Student: The target is the UPF0225 protein AMETH_4412.

Target sequence: MRCPCGSGETYENCCAPLHRGESAAPTAERLMRARFSAFAVGDVGYLLASWHPDTRPATIRLDPDQRWTRLEVLATTGGSPFHTDGTVEFRAHYRTPDGPGSLHEDSEFTRVDGRWVYTRPRRVARRA

Starting minibinder sequence: MSLEEKVEIAVAYVKENLKEELKQYPNYGDDMLEADIYDLYDEDPNMTLEQIAKVIKRKILFQ

Tutor: All structures and binding outcomes here come from predictions of the interface, with no experiment behind them.

Student: What happens with lysine in place of Glu50, in the binder's third helix?

Tutor: Predicted binding is essentially unchanged, so the starting design remains the incumbent, the one each mutation is made on. Neither side chain keeps a contact with the target, which probably explains why reversing the charge matters so little.

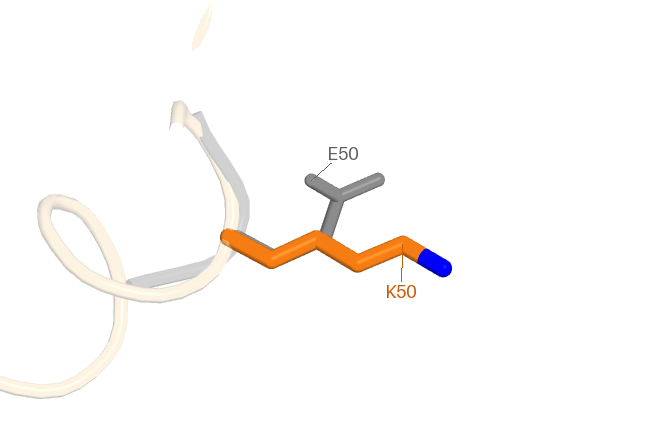
Lysine (orange) in place of Glu50 (gray), with no target residue, otherwise blue in close-ups, near enough to draw. These views use one predicted model apiece and draw its polar contacts as dashes; only those that persist from model to model count as bonds in the text.

Student: And leucine in place of Val55, on the same helix?

Tutor: The predicted effect is neutral. Valine grazes the target's Leu103, and the longer leucine also brushes its Tyr94. Elsewhere, binder Tyr38 comes to rest on target Arg126 and binder Lys59 on target Glu105, but the variant does not displace the incumbent.

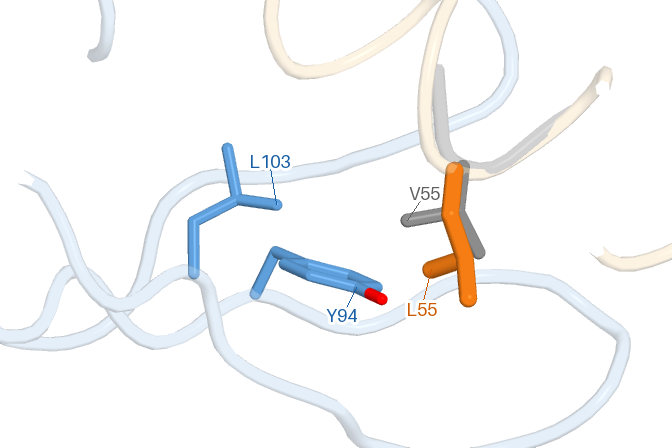
Leucine in place of Val55, beside target Tyr94 and Leu103.

Student: What about lysine in place of Phe62, in the binder's tail?

Tutor: That is a large predicted loss. The phenylalanine sits in a hydrophobic pocket formed by the target's Met32, Phe36, Phe39, Trp68, Phe90, Ala92 and Leu103. The lysine variant cannot be placed reliably, so its contacts are unknown. A likely cause is that this pocket offers little to repay stripping water from a charged group.

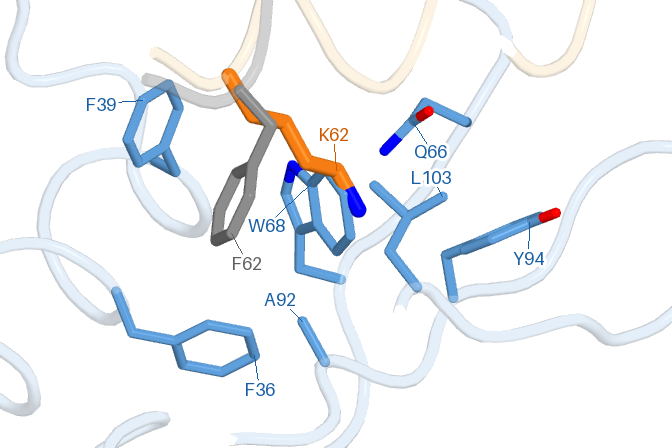
Lysine in place of Phe62, laid onto the incumbent's pose among target residues including Phe36, Phe39, Trp68 and Leu103.

Student: How does valine in place of Lys59, in the third helix, fare?

Tutor: Binding is predicted to stay about level. Lysine lies against the target's Leu103, hydrogen bonds to the backbone of its His104 and forms a salt bridge with its Glu105. Valine keeps only the Leu103 contact, which suggests that the polar interactions add little net benefit.

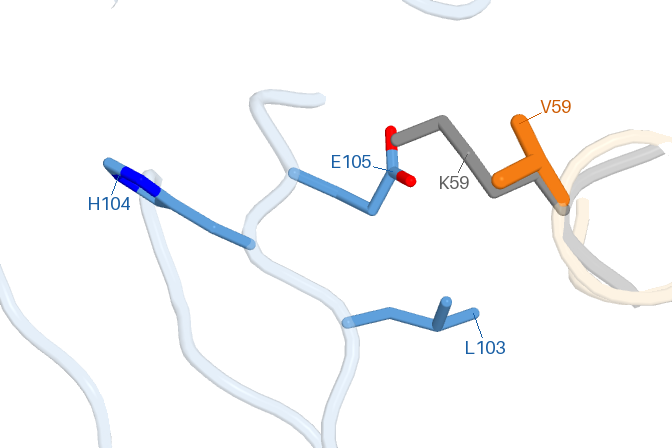
Valine in place of Lys59, with target Leu103, His104 and Glu105.

Student: And methionine in place of Leu61, at the end of that helix?

Tutor: It is predicted to weaken binding. Leucine only skims the target's Phe39 and Arg61. Methionine leans more fully on that arginine, while binder Glu21 stops lying against it. The more flexible side chain may unsettle this corner, although the contacts alone do not establish why.

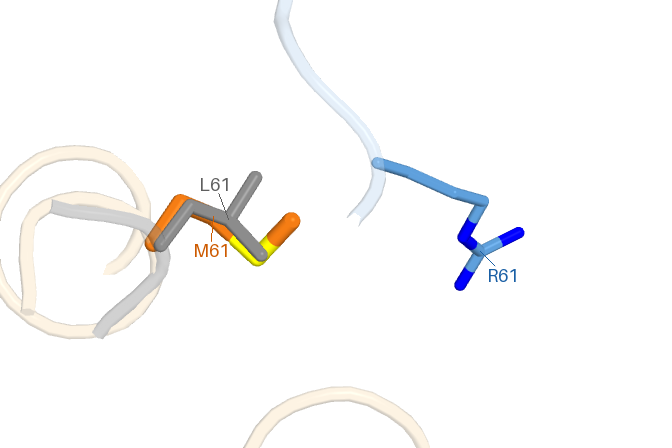
Methionine in place of Leu61, next to target Arg61.

Student: What does isoleucine in place of Phe62 do?

Tutor: It is predicted to diminish binding sharply. Isoleucine touches the target's Phe39, Trp68 and Glu105 but misses the rest of the pocket. Binder Glu21 also loses its hold on target Arg61, and binder Arg58 leaves target Trp68. Being hydrophobic is apparently not enough, since a short, branched side chain lacks the ring's reach and flat shape.

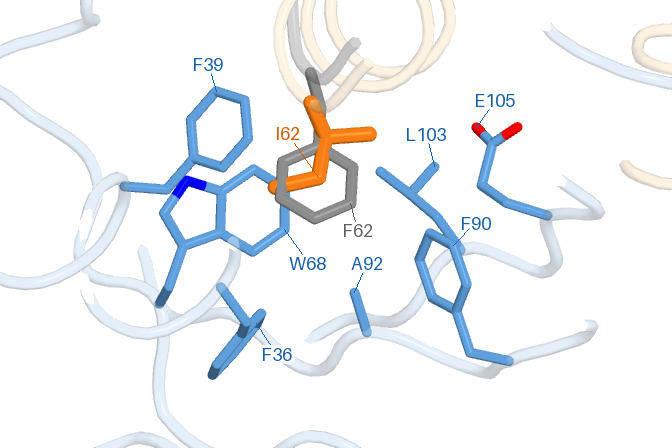
Isoleucine in place of Phe62, with target residues including Phe39, Trp68, Phe90 and Glu105.

Student: What about glutamate in place of Gln24, in the first helix?

Tutor: There is no clear predicted change. The glutamine's hydrogen bond to target Thr59 gives way to a salt bridge with target Arg61. That looks like an even trade of polar interactions, and the incumbent keeps its glutamine.

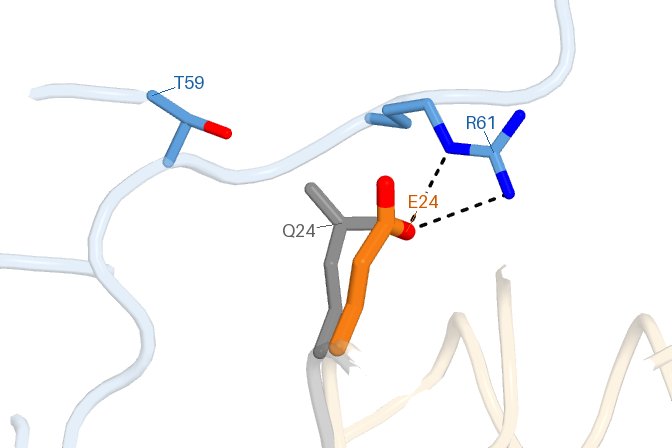
Glutamate in place of Gln24, with target Thr59 and Arg61.

Student: And glutamine in place of Leu61?

Tutor: The predicted effect is strongly negative. Glutamine skims target Phe39 and Arg61 much as leucine does. However, binder Glu21 loses both its packing and its salt bridge with that arginine, while binder Lys59 settles against target Glu105. Taken with the methionine result, this suggests that leucine's branched, nonpolar shape helps organize its neighbors.

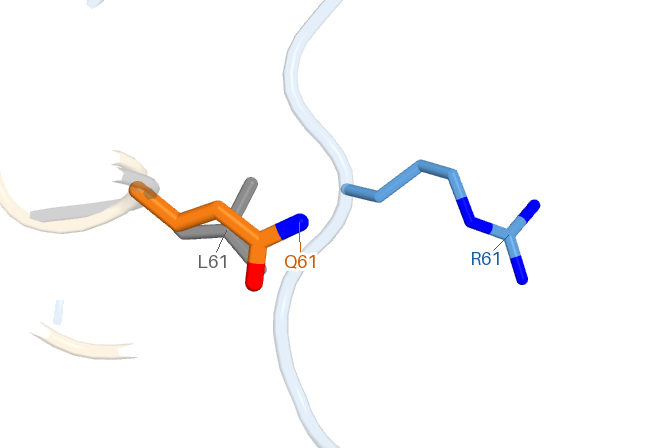
Glutamine in place of Leu61, next to target Arg61.

Student: What comes of histidine in place of the binder's Met32, in the second helix?

Tutor: Predicted binding holds steady. Methionine rests on Pro121 and Arg122 in a target loop. Histidine stays on the proline and hydrogen bonds to its backbone, but gives up Arg122, and binder Glu21 no longer lies against target Arg61. The gains and losses seem to cancel.

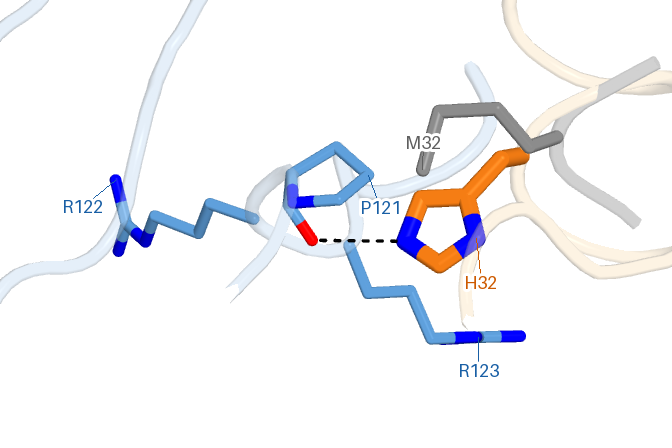
Histidine in place of binder Met32, beside target Pro121, Arg122 and Arg123.

Student: How about lysine in place of Arg58, in the third helix?

Tutor: That is neither a predicted gain nor a loss. On the target, arginine hydrogen bonds to Gln66 and Tyr94 and lies against them, Trp68 and Leu103. Lysine drops the hydrogen bonds and the Trp68 contact but forms a salt bridge with target Asp63. Binder Leu61 also meets that aspartate, and binder Tyr25 bonds to the backbone of target Arg61. Either long, positive side chain appears to serve.

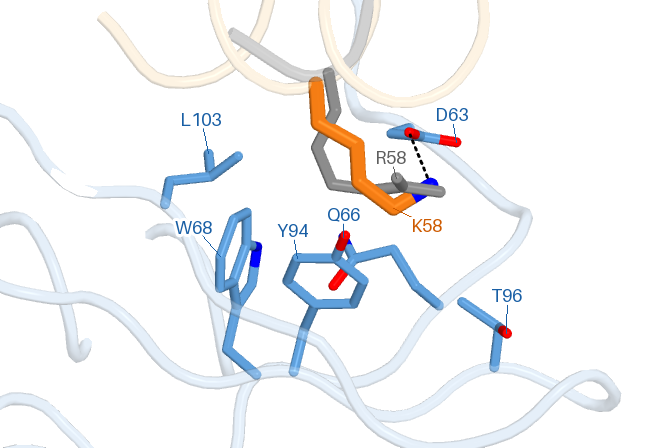
Lysine in place of Arg58, with target residues including Asp63, Gln66, Trp68 and Tyr94.

Student: And phenylalanine in place of Glu21, in the first helix?

Tutor: This mutation is predicted to weaken binding greatly. Glutamate lies along target Arg61 and pairs with its positive charge. The variant has no dependable placement, so the reason is an inference: a bulky, neutral ring cannot make that salt bridge and may not fit the space.

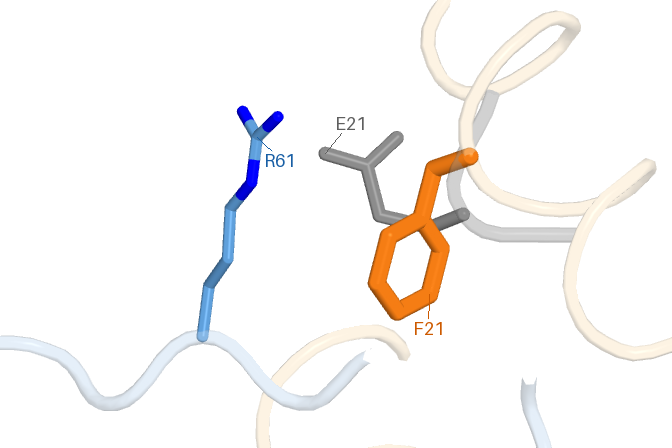
Phenylalanine in place of Glu21, with target Arg61.

Student: What happens with serine in place of Asp36, in the second helix?

Tutor: It is predicted to strengthen binding, and this variant becomes the incumbent. Neither residue makes a lasting target contact, so the effect seems indirect. Binder Glu43 gains a salt bridge to target Arg91, while binder Glu21 loses its packing against target Arg61 but keeps the charge pair. Removing a negative charge from this acidic helix may let it settle differently.

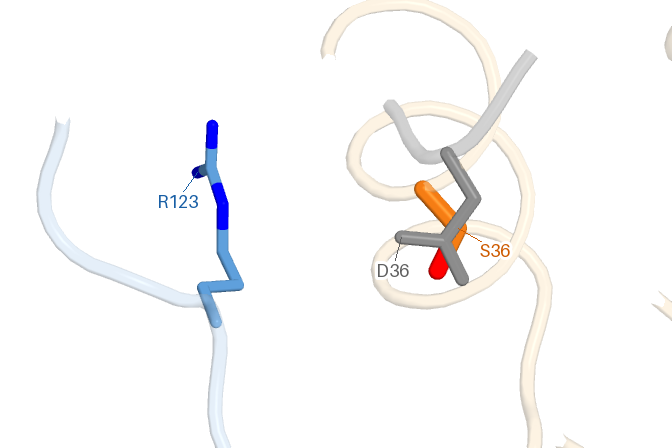
Serine in place of Asp36, near target Arg123.

Student: With Ser36 carried forward, what does valine in place of Ile9 do?

Tutor: The predicted effect is negligible, and isoleucine stays. This position in the first helix has no stable contact with the target in either form. Binder Glu21 lies against target Arg61 again, without evident benefit.

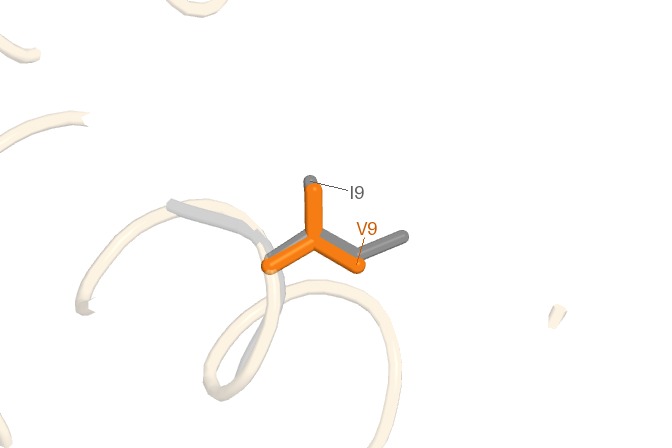
Valine in place of Ile9, with no target residue close enough to draw.

Student: And isoleucine in place of the binder's Met32?

Tutor: That is a large predicted gain, so the new incumbent carries both Ile32 and Ser36. With Ser36 present, methionine already rests on target Pro121, Arg122 and Arg123, and isoleucine touches the same residues. The new contacts lie elsewhere: binder Tyr28 meets target Pro121, and binder Asp39 presses against target His104 and hydrogen bonds to it. Unlike methionine or histidine, isoleucine branches next to the backbone, and that compact shape may seat the helix more snugly.

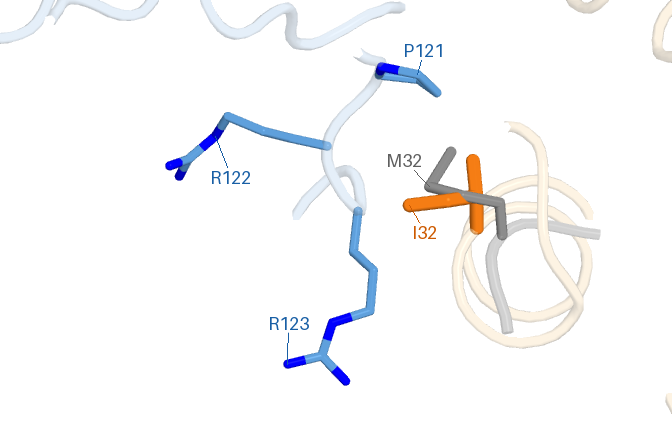
Isoleucine in place of binder Met32, beside target Pro121, Arg122 and Arg123.

Student: What about tyrosine in place of Val55?

Tutor: Binding is predicted to weaken markedly. Valine only brushes target Tyr94 and Leu103, whereas tyrosine lies on Leu103 and hydrogen bonds to the backbone of target His104. Meanwhile binder Asp39 loses its contacts with His104, and binder Ala35 comes away from target Arg123. Since leucine is tolerated in the starting design, the much larger ring may be making its contacts at the second helix's expense.

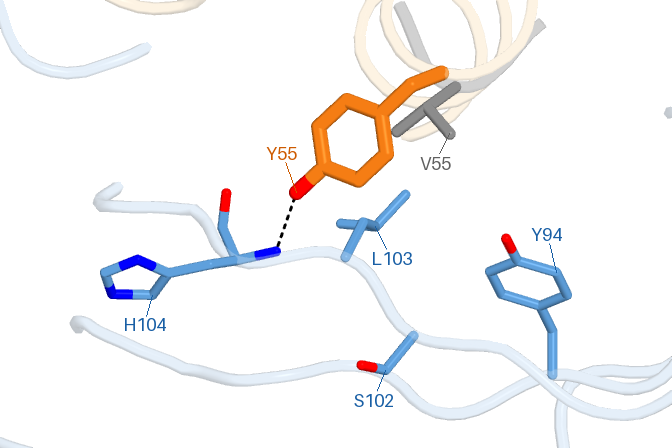
Tyrosine in place of Val55, with target Tyr94, Ser102, Leu103 and His104.

Student: How does leucine in place of Gln63, the binder's C-terminal residue, fare?

Tutor: The predicted effect is negative. Both residues nestle against target Trp51, Tyr118 and Pro121, and both use their backbone to hydrogen bond with target Arg35. Leucine lacks glutamine's hydrogen bond to Tyr118, which is the likeliest source of the loss.

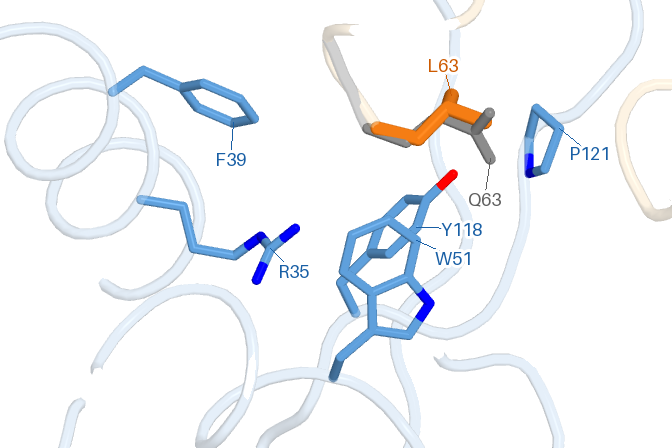
Leucine in place of Gln63, with target Arg35, Phe39, Trp51, Tyr118 and Pro121.

Student: And glutamate in place of Asp31, in the second helix?

Tutor: Predicted binding is much the same, so the incumbent stands. Both acids lie against target Arg123, and the longer glutamate adds a salt bridge to it. Binder Lys57 also no longer sits close to the like charge of target Arg61. Both changes look favorable, so the contacts do not explain the flat result.

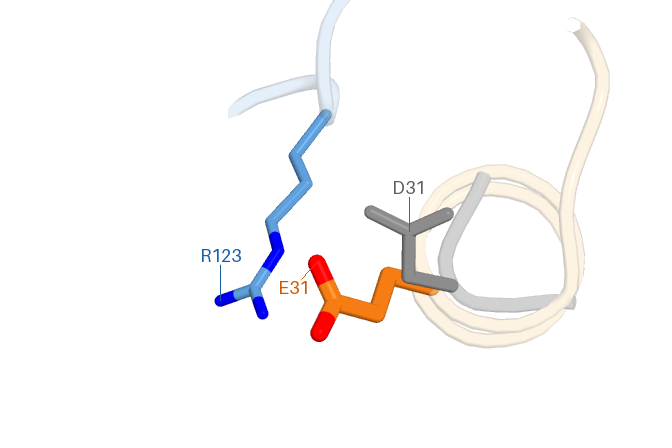
Glutamate in place of Asp31, next to target Arg123.

Student: What does tryptophan in place of Phe62 do?

Tutor: It brings a large predicted loss. Tryptophan reaches most of the pocket that phenylalanine occupies, but not target Leu103, and binder Arg58 loses its contact with that leucine too. The larger ring system may wedge this side of the site apart. Together with lysine and isoleucine, it points to a pocket selective for size and shape as well as hydrophobicity.

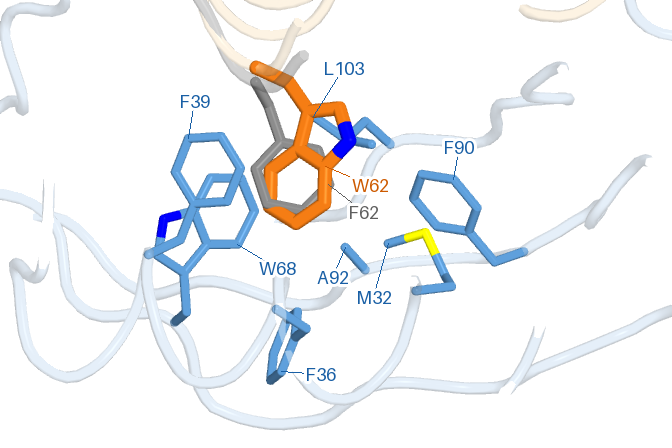
Tryptophan in place of Phe62, among target residues including Phe36, Phe39, Trp68, Phe90 and Leu103.

Student: And leucine in place of Asn27, in the loop after the first helix?

Tutor: No appreciable change is predicted. In the incumbent, asparagine rests on target Thr55, and leucine touches both that threonine and target Arg120. The added contact apparently counts for little, and the mutation is not kept.

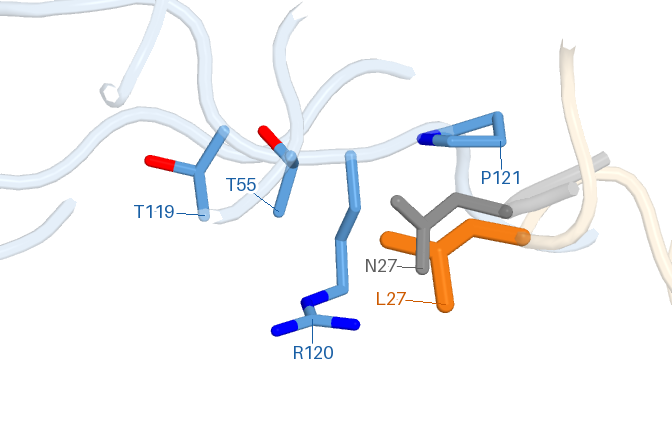
Leucine in place of Asn27, with target Thr55, Thr119, Arg120 and Pro121.

Student: Which design comes out best overall?

Tutor: The one with serine in place of Asp36 and isoleucine in place of Met32. Together these mutations are predicted to boost binding greatly over the start, and the interface is modelled with confidence.

Final sequence: MSLEEKVEIAVAYVKENLKEELKQYPNYGDDILEASIYDLYDEDPNMTLEQIAKVIKRKILFQ

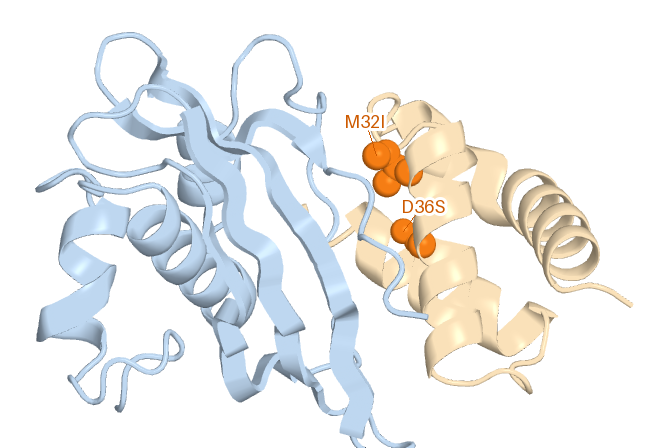
The final complex, with the target pale blue, the binder pale orange, and the side chains of binder Ile32 and Ser36 as orange spheres.

Student: So what does this target want from a binder?

Tutor: The predictions favor phenylalanine at binder position 62, filling the pocket around target Phe36, Phe39 and Trp68. Beside it, they favor Gln63, whose amide bonds to target Tyr118, and Leu61, despite its light contact. Binder Glu21 supplies a negative charge for target Arg61. On the second helix, they favor a branched, nonpolar Ile32 against the target loop from Pro121 to Arg123, and a small, neutral Ser36. Both seem to work by helping other binder residues engage.

There is more latitude at binder positions 9, 24, 27, 31, 50, 58 and 59, at least for the mutations tried. The predictions argue against a charged, smaller or larger residue at 62, methionine or glutamine at 61, leucine at 63, and a bulky ring at 21 or 55. They also favor judging each side chain by its effect on the whole interface, since an extra local contact often brings no predicted gain and can come at the cost of contacts elsewhere.